# Shaping a minibinder against precorrin-6A reductase

The target is precorrin-6A reductase from Pseudomonadota, possibly just one domain of it: MKRLLLLGGIGEALALARRLGPAHLYSLAGLGKVPGDLACRVRVGGYGGAEGLAAFIDEQGFDLLVDATHPYAARISQNAVRAARLAGVPCWRCAGPAGRPGPATTGAR

The starting binder has 79 residues: SRRRRRRIMRRLLNLMQRLFRTNGDDEDIIDFLIGQMEGLSKKEFLEFIKENAKNNGVEVSEETMKEFEKLYDEYKKAQ

The two are predicted to dock like this:
Amino acid sequence: MKRLLLLGGIGEALALARRLGPAHLYSLAGLGKVPGDLACRVRVGGYGGAEGLAAFIDEQGFDLLVDATHPYAARISQNAVRAARLAGVPCWRCAGPAGRPGPATTGAR
Amino acid sequence: SRRRRRRIMRRLLNLMQRLFRTNGDDEDIIDFLIGQMEGLSKKEFLEFIKENAKNNGVEVSEETMKEFEKLYDEYKKAQ
């Protein structure tokens, strides 16, 4: 069975996390409420950029990275693709929900 | 109809699995990702396919992109 690292942020990520068993990890940046009723494991915090995330993937033995962070988290998403490449695992990027921000709504990050 | 839409979603899942050479280990994840098409325009859906292929080093032929477009159109028409 593949072990998934799921980077959360959008509401649909929590819906996916609720379908995951204990082999998988749901990861959050740490500024919001942390769900306590999931069968999968939950981690809060950063990884130290793409290199730190890649090391974590290797050390923990994840086989797949899913980036379900908010559309505004461009740096996090760029780090995810790079980390997956460094670690040699697939990286899937979730599409945003209906009402996705347009180019005129980009804020400072 | 609901049954027809489910059949089209199954065909999309199968096409994604063949394209990305998965064998069911990722089925829940791919099904979740494809389910997001409900909130996407055709352009956005095709960009979603291209982006994920690029991120994973998978080449998508023009013929395969036409299959995705056809299935998207059939799905939206089945509403």
């Amino acid at each position: 069975m593949k072990r998934l690292l799921l980077l959360g942020g959008i509401g649909e990520a929590l819906a996916l996390a609720r379908r995951l068993g204990p082999a998988h990890l749901y990861s959050l940046a740490g500024l919001g409420k942390v769900p306590g009723d999931l069968a999968c494991r939950v981690r809060v915090g950063g990884y130290g950029g793409a290199e730190g995330l890649a090391a974590f993937i290797d050390e923990q033995g994840f086989d797949l990275l899913v980036d379900a962070t908010h559309p505004y988290a461009a740096r996090i998403s760029q780090n995810a693709v790079r980390a997956a490449r460094l670690a040699g695992v697939p990286c899937w990027r979730c599409a945003g929900p209906a009402g996705r921000p347009g180019p005129a709504t980009t804020g400072a990050r | 109809s609901r049954r027809r839409r489910r059949r089209i979603m199954r065909r999309l899942l199968n096409l994604m699995q063949r394209l990305f050479r998965t064998n069911g280990d990722d089925e829940d994840i791919i099904d979740f990702l494809i389910g997001q098409m409900e909130g996407l325009s055709k352009k956005e859906f095709l960009e979603f396919i291209k982006e994920n292929a690029k991120n994973n080093g998978v080449e998508v032929s023009e013929e395969t992109m036409k299959e995705f477009e056809k299935l998207y159109d059939e799905y939206k028409k089945a509403q």

The site on the target includes strand residues Leu4, Leu64, Val66 and Trp92, with Leu16, Leu20 and Cys94 adding nonpolar surface and Lys2, Arg19 and Arg93 supplying positive charge. Every structure and effect here is computed, and no binding has been measured.

Each mutant alters the binder and is compared with the working design, the best one so far.

## 1. N55H

Problem: Binder Asn55, in helix 3, rests against target Val81. What does histidine do here?

Solution: The mutant is predicted to bind more weakly and is set aside. It has no reliable pose, so the contacts offer no explanation.

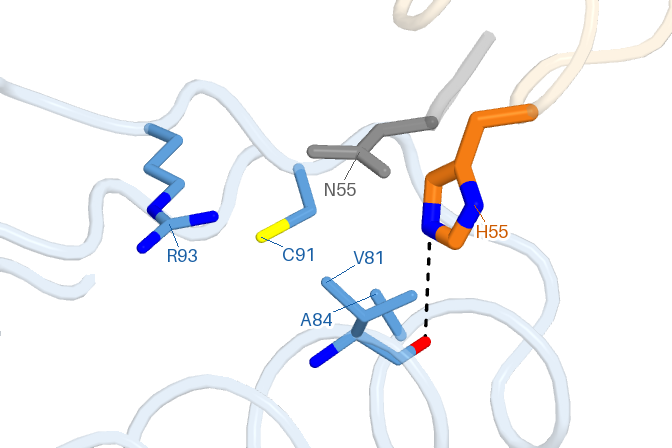
N55H near target Val81 and Arg93, with the old side chain gray, the new one orange and target residues blue. These views use one predicted model apiece and draw its polar contacts as dashes; the discussion ignores those that don't recur across predictions.

## 2. M16I

Problem: Binder Met16, in helix 1, leans on target Trp92. How does isoleucine compare?

Solution: Computed binding goes up, and M16I enters the working design. Ile16 still meets Trp92, but the pose shifts. Binder Phe48 reaches that ring, while binder Gln36, Asn52 and Asn56 each lose a contact. The stiffer, branched side chain may seat the tryptophan better.

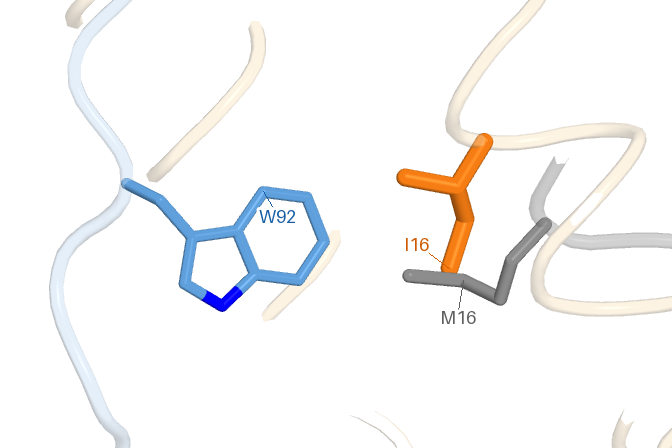
M16I beside target Trp92.

## 3. L40A/N55Q/N56G

Problem: Binder Leu40 touches target Ala95, Asn55 contacts target Val81 and Arg85, and Asn56 hydrogen-bonds to the backbone of target Cys91. What if all three change?

Solution: The mutant is predicted to bind much more weakly, and no dependable pose emerges. Alanine offers less packing surface and glycine has no side chain to hydrogen-bond with, but neither can be singled out.

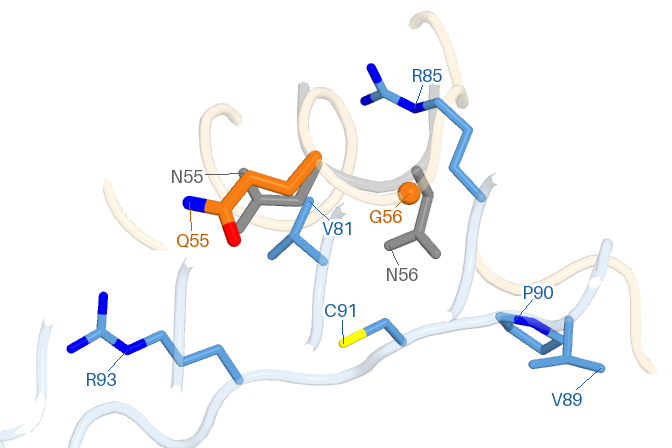
N55Q/N56G overlaid on the earlier pose, near target Val81, Arg85 and Cys91.

## 4. F48R/N52Q

Problem: In helix 3, binder Phe48 covers target Trp92, Cys94 and Ala95, and Asn52 hydrogen-bonds to the backbone of target Arg93. How do arginine and glutamine fare?

Solution: Computed binding goes down sharply, and the pose is uncertain. A charge on this nonpolar patch is the likelier cause, although the substitutions are tested together.

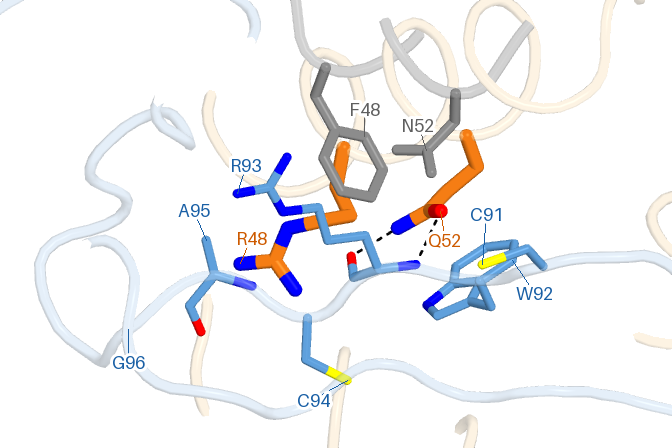
F48R/N52Q near target Trp92, Arg93 and Cys94.

## 5. I16K/F32M/F48H

Problem: Binder Ile16 and Phe48 share target Trp92, while Phe32 lies against target Glu12, Leu16 and Cys94. What follows from replacing all three?

Solution: The set is predicted to diminish binding and gives no trustworthy pose. Lysine and histidine may be too polar for the tryptophan's surroundings.

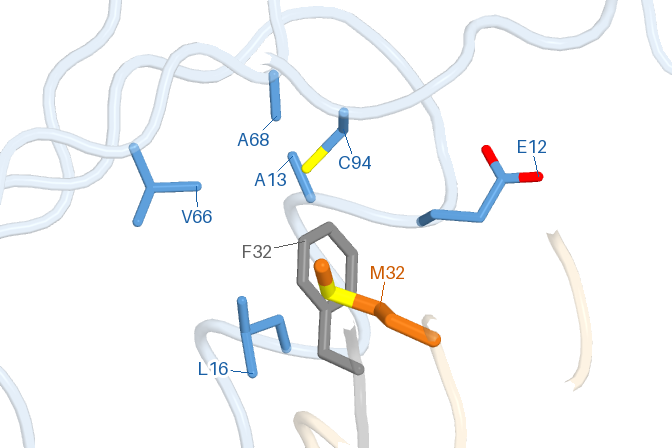
F32M near target Glu12, Leu16 and Cys94.

## 6. Q36M

Problem: Binder Gln36, in helix 2, touches target Cys94. What happens with methionine?

Solution: This mutant is predicted to bind far more tightly and becomes the working design. Met36 reaches target Leu16, Val66, Trp92 and Cys94, a nonpolar cluster that probably suits a flexible thioether better than an amide. The pose moves, and binder Asp28 trades its salt bridge with target Arg19 for hydrogen bonds to target His24 and the Gly21 backbone.

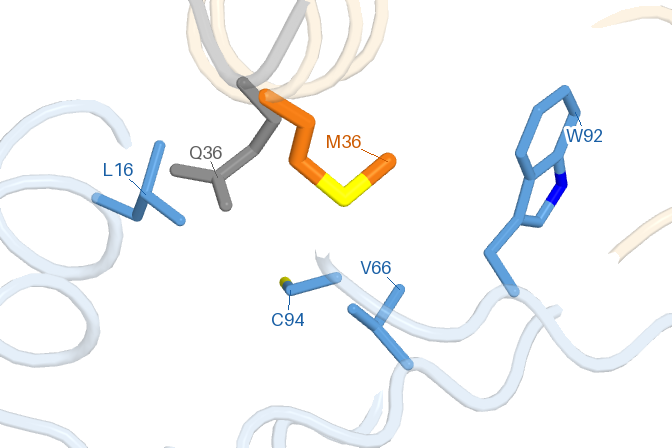
Q36M among target Leu16, Val66, Trp92 and Cys94, with the old binder overlaid on the new pose.

## 7. L13V/F32V

Problem: Binder Leu13 has no lasting target contact, whereas Phe32 now spans target Leu4, Leu6, Leu16, Leu20 and Val66. What do two valines do?

Solution: They are predicted to boost binding, and both are kept. Val32 touches just Leu4 and Leu20, and Val13 still has no steady partner. Binder Asp28 gains packing against target Leu20 and His24, so a smaller residue at 32 may let helix 2 settle closer, though Val13 could also contribute.

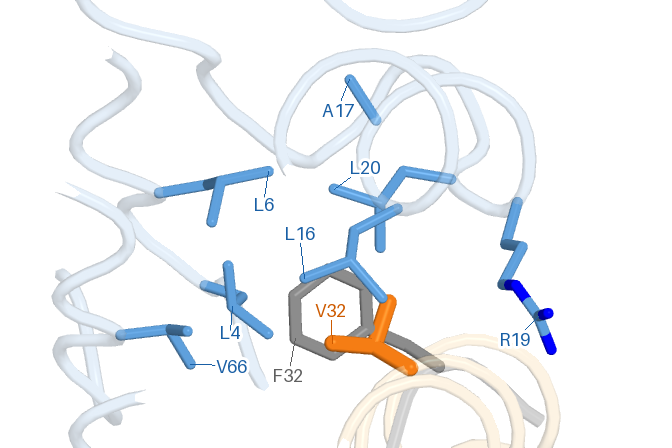
F32V near target Leu4, Leu16 and Leu20.

## 8. E51I

Problem: Binder Glu51, in helix 3, forms a salt bridge with target Arg93. How does isoleucine compare?

Solution: Computed binding is essentially unchanged, so Glu51 stays. Ile51 lies against the arginine, and that packing may offset the lost charge pair.

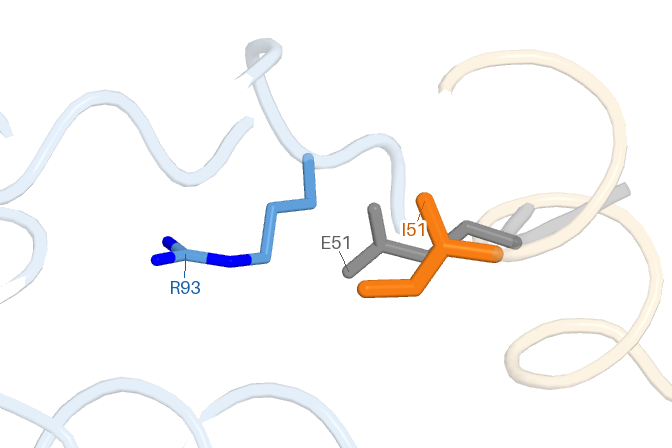
E51I beside target Arg93.

## 9. I16R/D28Y/M36F

Problem: Binder Ile16 meets target Trp92, Asp28 hydrogen-bonds to target Gly21 and His24, and Met36 fills the nonpolar cluster. What do larger residues do?

Solution: Computed binding goes down steeply, with no reliable pose. Charge beside the tryptophan, lost hydrogen bonds or a rigid ring at 36 could each be responsible.

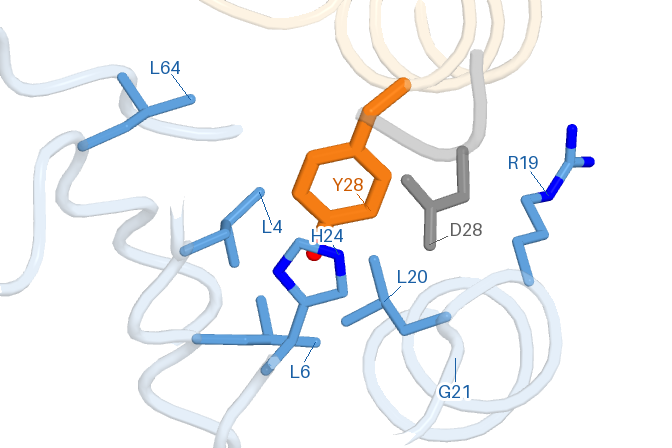
D28Y overlaid on the earlier pose, near target Leu20, Gly21 and His24.

## 10. L33I/N52Y

Problem: Binder Leu33 and Asn52 both touch target Trp92, and Asn52 also bonds to the backbone of target Arg93. What about isoleucine and tyrosine?

Solution: The mutant is predicted to bind far more weakly, and its placement is uncertain. Tyrosine may be too bulky for the strand edge, or isoleucine's branching may disturb helix 2.

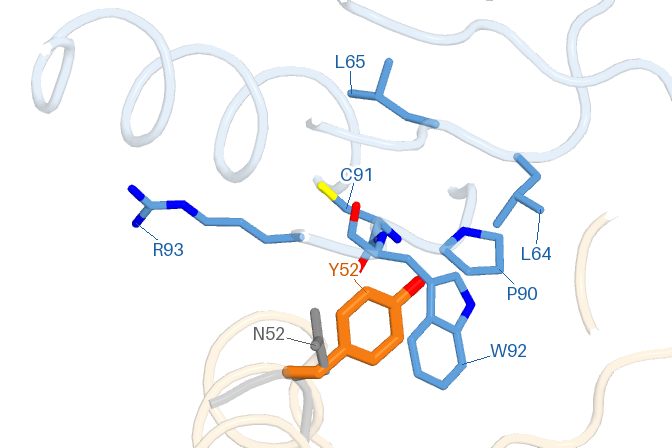
N52Y overlaid on the earlier pose, near target Cys91, Trp92 and Arg93.

## 11. D26N/N56Q

Problem: Binder Asp26, in a loop, and Asn56 hydrogen-bond to the backbones of target Lys2 and Cys91, respectively. What is the effect of this pair?

Solution: Predicted binding stays about level, and the working design stands. Both bonds survive, and Asn26 also nestles against target Met1 and Lys2. The charge at 26 appears dispensable.

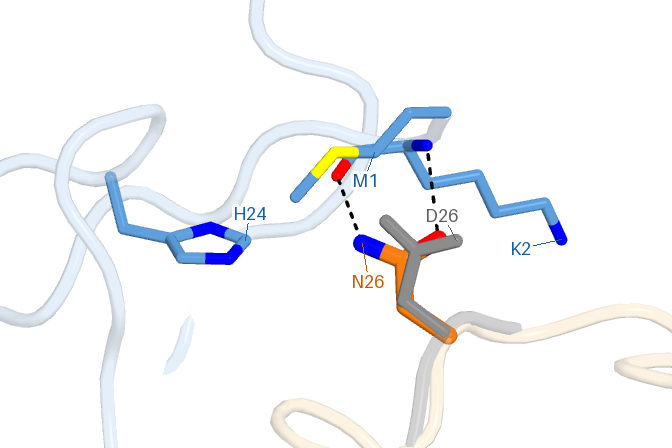
D26N near target Met1, Lys2 and His24.

## 12. I29F/G35F

Problem: In helix 2, binder Ile29 sits against target Lys2, Leu4 and His24, while Gly35 only grazes target Leu16 and Arg19. What do two phenylalanines bring?

Solution: They are predicted to diminish binding greatly. Phe29 switches to target Leu64 and Trp92, and Phe35 meets target Glu12, Ala15, Leu16 and Arg19. Binder Asp28 loses its hold on target Leu20 and Gly21, suggesting that the rings push the helix out of place.

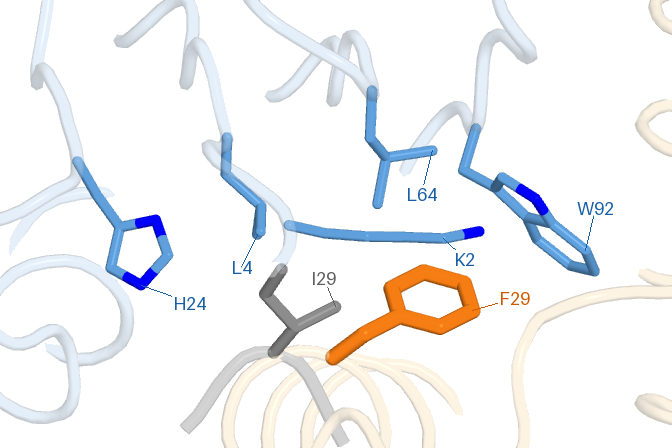
I29F near target Leu4, His24, Leu64 and Trp92.

## 13. D26E

Problem: Binder Asp26 bonds to the backbone of target Lys2. What does one extra methylene do?

Solution: Computed binding goes down a long way, and no dependable pose remains. Since asparagine is tolerated in mutant 11, length probably matters more than charge here.

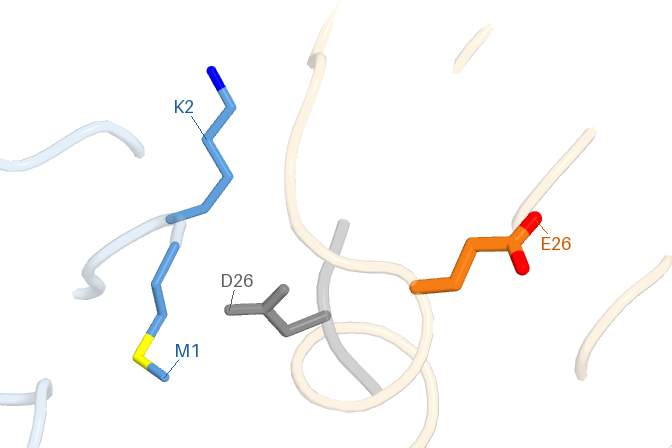
D26E near target Met1 and Lys2.

## 14. T22E/L40E

Problem: Binder loop residues Thr22 and Leu40 touch target Pro90 and Ala95, respectively. How do two glutamates fare?

Solution: The mutant is predicted to bind much more weakly. Glu22 keeps the proline contact and adds a salt bridge to target Lys2, but Glu40 hardly reaches Ala95. The lost nonpolar packing may outweigh the new charge pair.

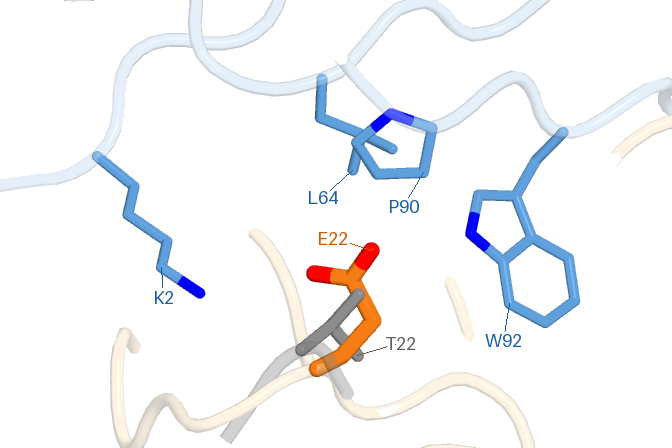
T22E near target Lys2 and Pro90.

## 15. R10K/G24I/N52Q

Problem: Binder Arg10 and Gly24 have no steady target partners, while Asn52 contacts target Trp92 and the Arg93 backbone. What results from changing all three?

Solution: Computed binding goes up, and all three join the working design. Ile24 adds packing against target Lys2 and Leu64, Gln52 preserves the old contacts, and Lys10 stays unengaged. Binder Asp28 loses its bond to target His24. The added nonpolar contact is a plausible source of the gain, but it is not tested alone.

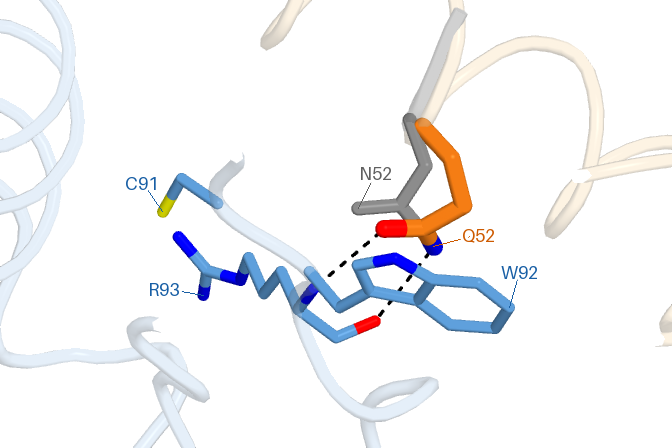
N52Q beside target Cys91, Trp92 and Arg93.

## 16. D26E/E38R

Problem: Binder Asp26 now hydrogen-bonds to target His24, and Glu38 pairs with target Arg19. What do these loop substitutions do?

Solution: They are predicted to diminish binding severely, leaving no reliable pose. D26E is already costly alone, so any repulsion between the two arginines cannot be assessed separately.

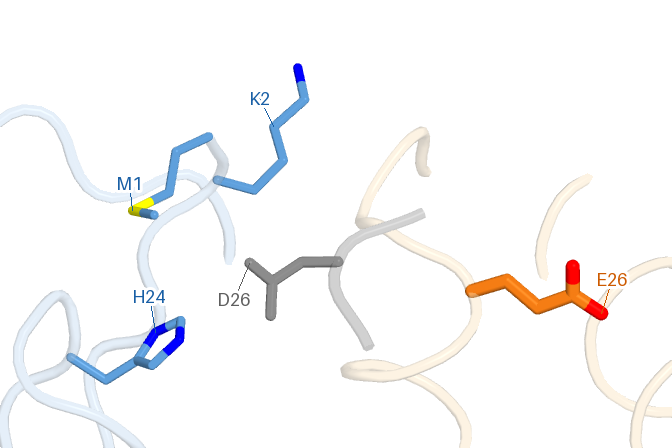
D26E overlaid on the earlier pose, near target Lys2 and His24.

## 17. D28E/I49V

Problem: Binder Asp28 touches target Leu20 and His24 and bonds to the Gly21 backbone, while Ile49 has no regular target contact. How do glutamate and valine compare?

Solution: The mutant is predicted to bind more tightly, and both substitutions carry forward. Glu28 keeps those contacts and restores the hydrogen bond to His24, perhaps through its longer reach. Binder Phe20 also gains target Pro90. Val49 has no steady partner but may act indirectly.

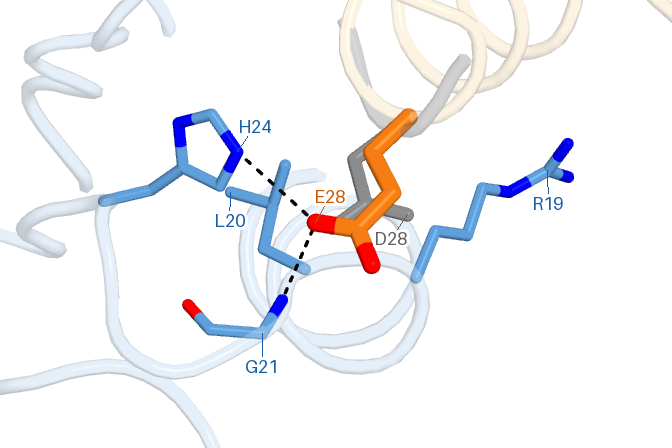
D28E near target Leu20, Gly21 and His24.

## 18. Q52D/N55I

Problem: Binder Gln52 contacts target Trp92 and the Arg93 backbone, and Asn55 touches target Val81. What about aspartate and isoleucine?

Solution: Computed binding goes down sharply, and the mutant is set aside. Asp52 keeps the backbone bond and Ile55 adds target Cys91 and Arg93, so local contacts do not explain the drop. Elsewhere, binder Arg6 approaches the like-charged target Arg19, and binder Phe20 and Leu33 each lose a contact, which may contribute.

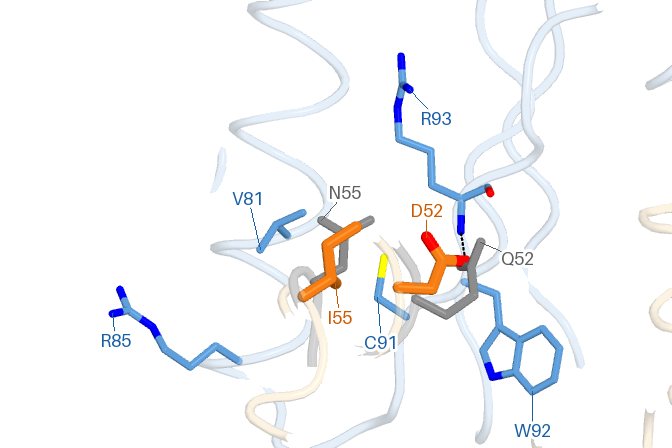
Q52D/N55I near target Val81, Trp92 and Arg93.

## What this target wants

The best design is mutant 17, predicted to bind far more tightly than the start, with a confidently modelled interface: SRRRRRRIMKRLVNLIQRLFRTNIDDEEIIDVLIGMMEGLSKKEFLEFVKEQAKNNGVEVSEETMKEFEKLYDEYKKAQ

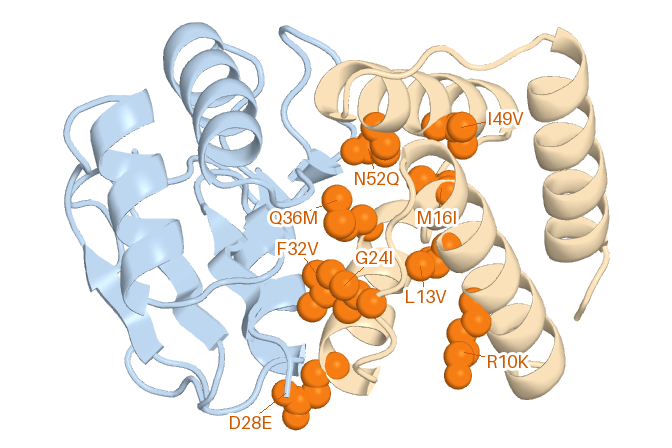
The final complex, with the target pale blue, the binder pale orange and side chains that differ from the start as orange spheres.

The predictions favor a nonpolar collar around target Trp92, made of binder Ile16, Phe20, Leu33, Met36 and Phe48. Methionine at 36 and isoleucine at 16 have the clearest support, since each is tested alone. Compact aliphatic residues at binder 24, 29 and 32 suit the neighboring surface around target Leu4, Leu20 and Leu64, and binder Leu40 covers target Ala95.

Polar positions seem to need the proper reach: a short aspartate or asparagine at binder 26, glutamate at 28 for target Gly21 and His24, and amides at 52 and 56 for the backbone of target Arg93 and Cys91. Binder Asp31 and Glu38 pair with target Arg19, while the salt bridge from binder Glu51 appears optional.

The predictions disfavor glutamate at binder 26 and histidine at 55. On evidence from combined substitutions only, they also argue against charged or polar residues at 16, 40 and 48, and against aromatic rings at 28, 29, 35, 36 and 52.